# Fitting a nanobody to a C40 family peptidase

The target was a C40 family peptidase from Limnohabitans radicicola, possibly a single domain of it: MKVTADDVVRTARSWLGTPYHHQGRLKGVGVDCAGLLVGVAQELGLSDFDVMGYTMRPDGESLRRHCDMQMKSITREELAAGDVLLFTFDAHPGHLGILSTPEHLIHAYLPRRKVVEHGMDAWWWAQAAGFYRFPGVH

The starting binder was a nanobody of 118 residues: QVQLQESGGGLVQAGGSLRLSCAASGTDFIFDNMGWYRQAPGKERELVAGINVDGVTAYADSVKSRFTISRDNAKNTVYLQMNSLKPEDTAVYYCAASIYDISGKSYWGQGTQVTVSS

Structure prediction before any mutation:
Amino acid sequence: MKVTADDVVRTARSWLGTPYHHQGRLKGVGVDCAGLLVGVAQELGLSDFDVMGYTMRPDGESLRRHCDMQMKSITREELAAGDVLLFTFDAHPGHLGILSTPEHLIHAYLPRRKVVEHGMDAWWWAQAAGFYRFPGVH
Amino acid sequence: QVQLQESGGGLVQAGGSLRLSCAASGTDFIFDNMGWYRQAPGKERELVAGINVDGVTAYADSVKSRFTISRDNAKNTVYLQMNSLKPEDTAVYYCAASIYDISGKSYWGQGTQVTVSS
């Protein structure tokens, strides 16, 4: 069965409110930024990979390398709802999120201590350093 | 209505300093992010510095070590200390602030001119 962008968004939204926990992978119990992506991909049968043993702010090259291995790298012009954004801070990739609309982000966000959905602002766009699509999504 | 008011811009000689301030009014909530952006003639607007509610910052490479962003959540105010100014820092500087909710609201100031003479 083919997975749609709407399926990704619906699945990501089912994680809203999940508390933030470093290396957490359990919906409703605890999740971090990478854990949200892993959880969504696993629920949809798109991947069974995971990354463990990273710090609160994962090594930027390691996180990008993992994204490159597990997802299709796309251009900013191809970016659409259901796609994944990699964000950098101080030149290191350090955060991940899923677009729910062309202008909204779903992510596990430590300052809010949970998975949230909110509108993108100029600050988040300025930090965007990589764009990805889950394998098997059309 | 939410309003952002910049102050502190002006004309300064190269090597000099300026401190920009931006106060938010018309609300009691604390913004999830506040930041400074600039636009020089003929160029796209660019991030200069941003700061979240926990004090985590990001800077453009061109201003690192020279500029410092800070915020006072009690006053709903963000500051940009600009040291060692160069002519290439000449631009209109805009304050921006965001609330991270489903509405996706961002607020922008009107801008303040910073001109650095050689």

Positions are numbered sequentially along each chain, without an antibody scheme. No experimental measurements were involved, so every structure and binding effect here is a computational prediction.

The site centred on the target's D121 and the helix beside it, which carries A122, W123 and W124. The binder's framework residues Y37 and L47 lay against that helix, while CDR3 reached across to the target's Y109, R112 and the strand from E117 to G119. Each variant was compared with its parent, the best design up to that point.

## The edges of the helix and strand

Owing to S98->R and D101->N, both in CDR3, the predicted complex weakened sharply. In the parent, S98 hydrogen-bonded to the target's D121, and D101 paired backbone to backbone with the target's G119. The variant had no reliable pose, so neither edit could be singled out.

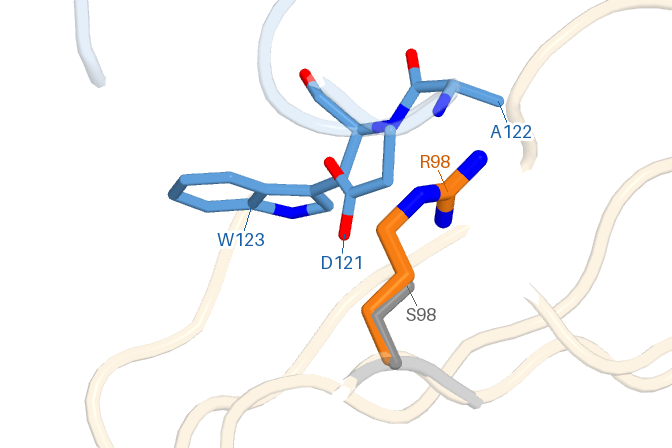
S98->R overlaid on the parent's pose near the target's D121, A122 and W123, with old side chains gray, new ones orange and target residues blue in the close-ups. In every panel, a dashed line is a polar contact in that particular model; the text goes by what most predictions agree on, which may be fewer bonds.

Predicted binding, given G50->A in CDR2, dropped. The glycine had only grazed the target's W123, whereas alanine packed against it. But the binder's L47 lost the target's A126, and CDR3 lost backbone hydrogen bonds to the target's G119 and H104. Even a methyl here may have nudged the binder out of register.

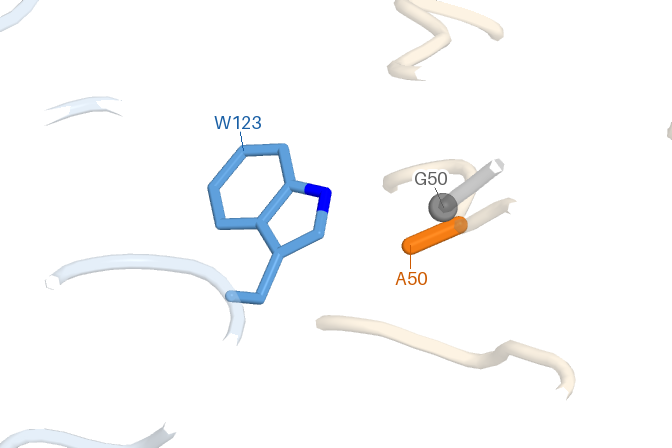
G50->A beside the target's W123.

D32->Y in CDR1 with G104->K in CDR3 was a large predicted step back from the parent. The binder's D32 had formed a salt bridge with the target's R112, which tyrosine cannot replace, and its G104 had just brushed the target's G119. Lost charge pairing or added bulk could have been responsible, but no dependable pose emerged to distinguish them.

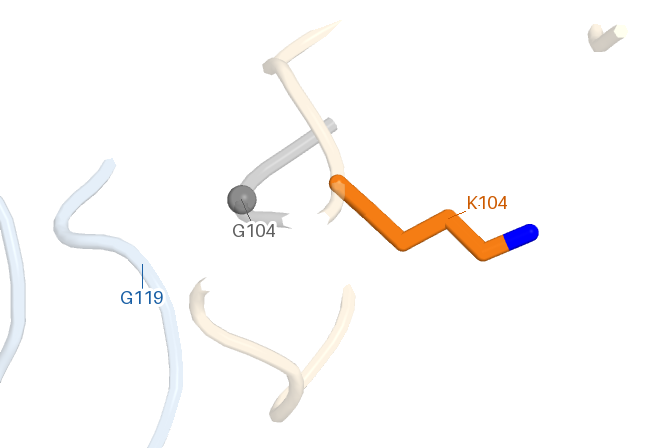
G104->K superimposed on the parent's pose near the target's G119.

## Around the target's D121 and W124

With S98->T, the modelled complex weakened. Threonine kept a hydroxyl, yet lost serine's hydrogen bond to the target's D121 and hardly touched that residue. Framework contacts with the helix rearranged, and the binder's V56 picked up the target's F89. Branching close to the backbone may have kept the hydroxyl from its partner.

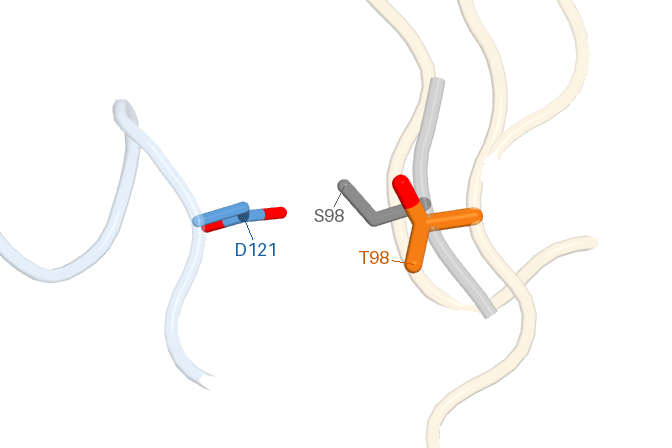
S98->T next to the target's D121.

Expected binding fell steeply given N33->G in CDR1 and S106->K in CDR3. N33 had packed on the target's W123, and glycine left no side chain to do so. S106 had only skimmed the target's D121. Lysine near that acid might look attractive, but the pair gave no trustworthy pose, and the cause stayed unresolved.

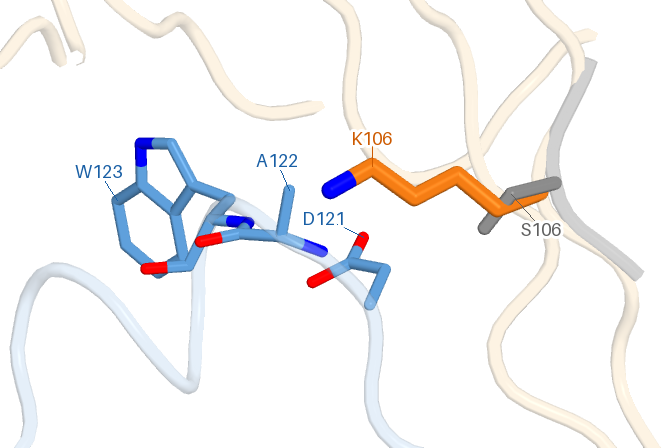
S106->K laid onto the parent's pose near the target's D121, A122 and W123.

N33->H with Y100->L in CDR3 marked a large regression in predicted binding. Histidine kept the packing on the target's W123, added packing on W124 and hydrogen-bonded to D121. Leucine still lay against the target's Y109, H118 and W124 and kept its backbone bond to R112, but lost tyrosine's hydrogen bonds to D121 and W124. The binder's L47 and A58 also came away from W123. Losing the tyrosine's polar anchoring was a plausible cause, though histidine could have contributed.

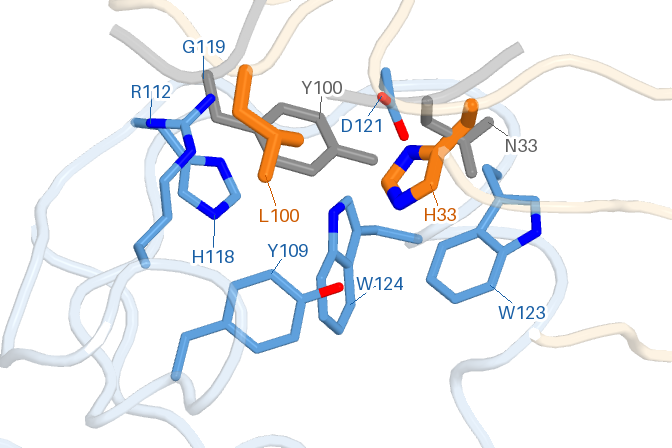
Y100->L and N33->H among the target's Y109, R112, H118, D121, W123 and W124.

Owing to Y100->W alone, the computed complex became much weaker, with no convincing pose. The tyrosine had both packed among the target's Y109, H118, D121 and W124 and hydrogen-bonded to the latter pair. Tryptophan is larger and has no hydroxyl, so aromatic character by itself seemed insufficient.

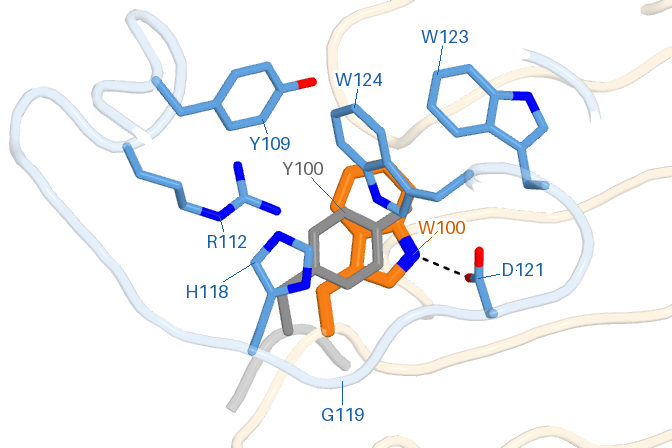
Y100->W amid the target's Y109, R112, H118, D121 and W124.

## CDR2 and its neighbours

Given N52->T in CDR2 and S98->R, predicted binding rose, and this variant became the parent. N52 had only glanced off the target's Y109 and P111, while threonine packed on W123. Arginine replaced serine's hydrogen bond with a salt bridge to the target's D121, a natural match of charges.

The pose shifted too. The binder's V56 gained the target's F89 and H92, and L47 traded A126 for A122, while Y37 and D101 lost their hydrogen bonds to the target's backbone. Neither edit was tested alone, so the credit was shared. Arginine was evidently acceptable at 98, which cast suspicion on D101->N, or that particular pairing, in the first variant.

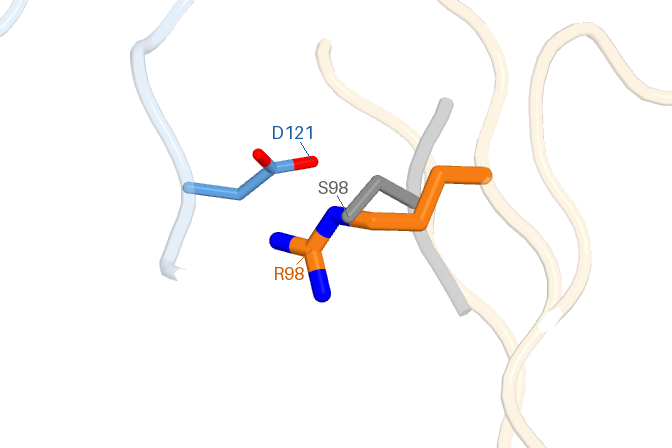
S98->R beside the target's D121.

V56->Y in CDR2 with Y100->I was a major predicted setback relative to this new parent. Valine had nestled against the target's F89, H92 and W123, where a ring might not fit, and isoleucine could not supply the side-chain hydrogen bonds of Y100. Without a credible pose, both explanations remained open.

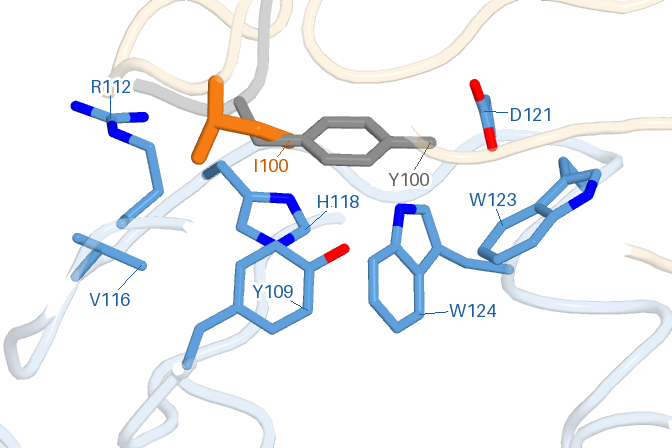
Y100->I near the target's Y109, R112, H118, D121 and W124.

With D54->W in CDR2, the predicted complex weakened greatly and had no well-defined pose. Aspartate had packed on the target's P111, next to R112 and R113. Tryptophan can stack well on proline, but here it may have been too bulky, or removed a useful negative charge near those arginines.

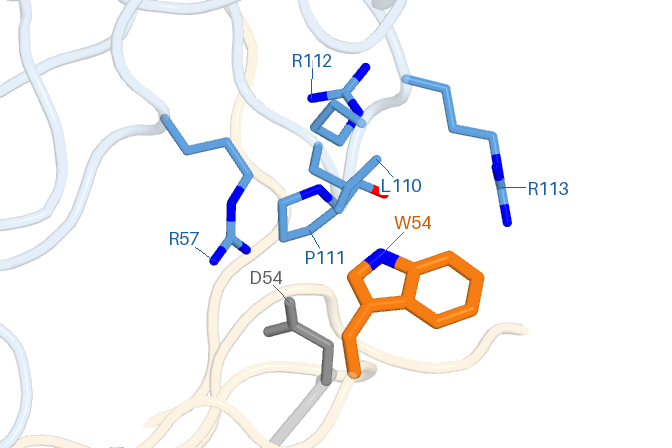
D54->W near the target's P111, R112 and R113.

Modelled binding, given V56->W and Y100->V, dropped a long way, again without a secure pose. A still larger ring now stood at the position that had met the target's F89, H92 and W123, and a small aliphatic group replaced the tyrosine bonded to D121 and W124. The result fitted a need for Y100, leaving the effect of bulk at 56 uncertain.

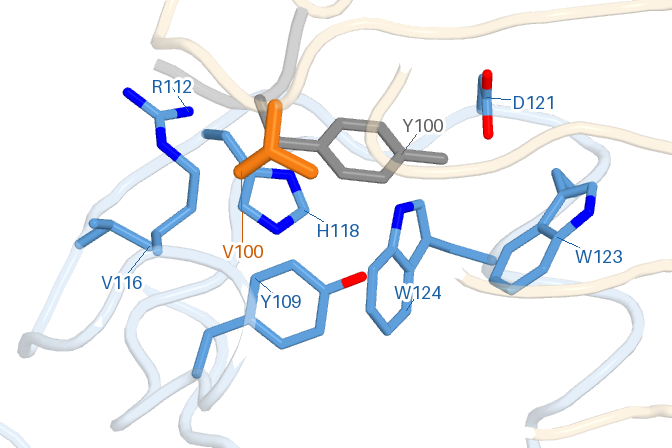
Y100->V near the target's Y109, R112, H118, D121 and W124.

## The rim and the central helix

D32->E was a severe regression from the parent in predicted binding. Glutamate kept the charge that had paired with the target's R112, yet no reliable pose was found. The extra methylene may have misplaced the carboxylate or disturbed CDR1, suggesting that reach mattered as well as charge.

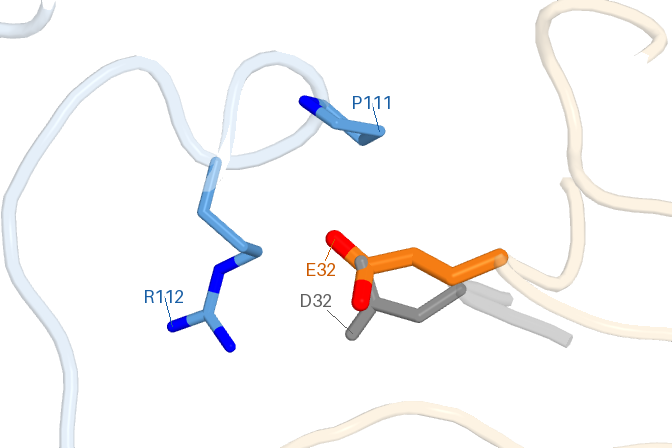
D32->E beside the target's P111 and R112.

Owing to G55->K in CDR2, the computed complex weakened. Glycine had lightly touched the target's H92, and lysine made no lasting contact. So small a contact change explained little, though the loop may have needed glycine's backbone freedom.

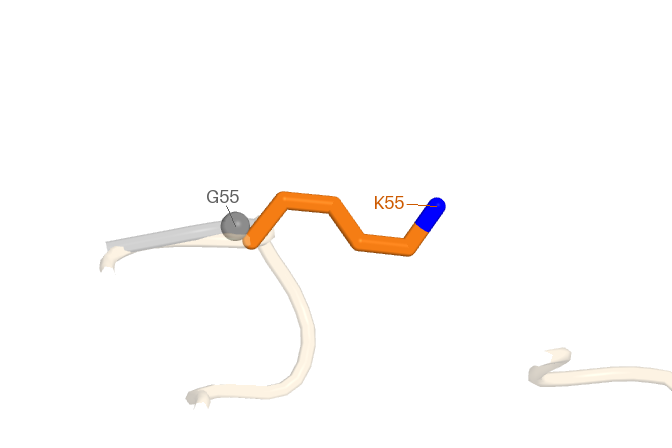
G55->K, with no target residue near enough to be drawn.

Predicted binding rose given G104->S, which was carried forward. In this parent the binder's G104 had no stable contact, whereas serine hydrogen-bonded to the backbone of the target's G119. A short polar side chain apparently suited this strand, engaging a residue that the binder's D101 had released when the pose shifted.

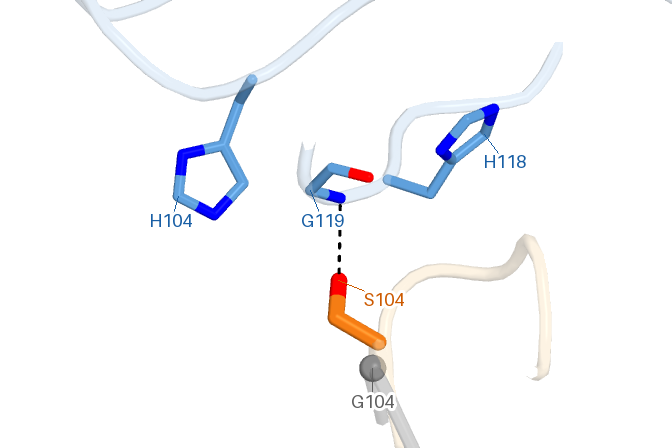
The binder's G104->S near the target's H104, H118 and G119.

G50->P with I99->Y in CDR3 set predicted binding far behind the parent. G50 by then made a backbone hydrogen bond to the target's W123, which proline could have disrupted by constraining the chain. I99 had made only slight contact with the target's R112. No clear pose formed, so the blame could not be divided.

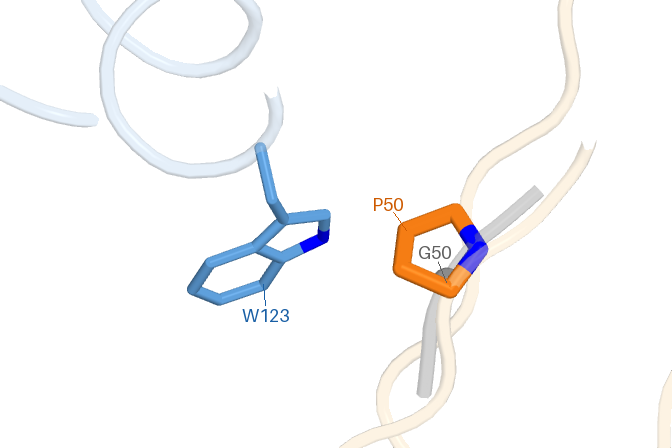
G50->P beside the target's W123.

## What the target wants from a binder

The best design combined N52->T, S98->R and G104->S. Its predicted binding was far better than the start's, and its interface was modelled with confidence.

Its sequence was: QVQLQESGGGLVQAGGSLRLSCAASGTDFIFDNMGWYRQAPGKERELVAGITVDGVTAYADSVKSRFTISRDNAKNTVYLQMNSLKPEDTAVYYCAARIYDISSKSYWGQGTQVTVSS

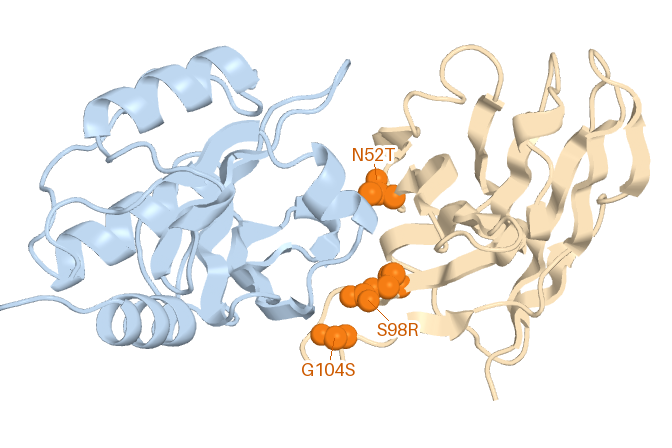
The whole final complex, with the target pale blue, the binder pale orange and side chains that differ from the start as orange spheres.

The predictions favored a close fit around the target's W123, supplied by the binder's N33, L47, T52, V56 and A58, with glycine kept at 50 and Y37 against the target's A122. They also favored tyrosine at binder position 100, packing and hydrogen-bonding at the target's D121 and W124. Every variant that replaced it fared far worse, although only tryptophan was tried alone.

Around that core, the preferred binder residues were aspartate at 32 for the target's R112, arginine at 98 for D121 (in company with T52), and serine at 104 for the backbone of G119. The predictions argued against alanine at 50, tryptophan at 54, lysine at 55 and, less certainly, large rings at 56. Even conservative swaps, glutamate at 32 and threonine at 98, were disfavored, so side-chain length and shape appeared to matter as much as chemical class.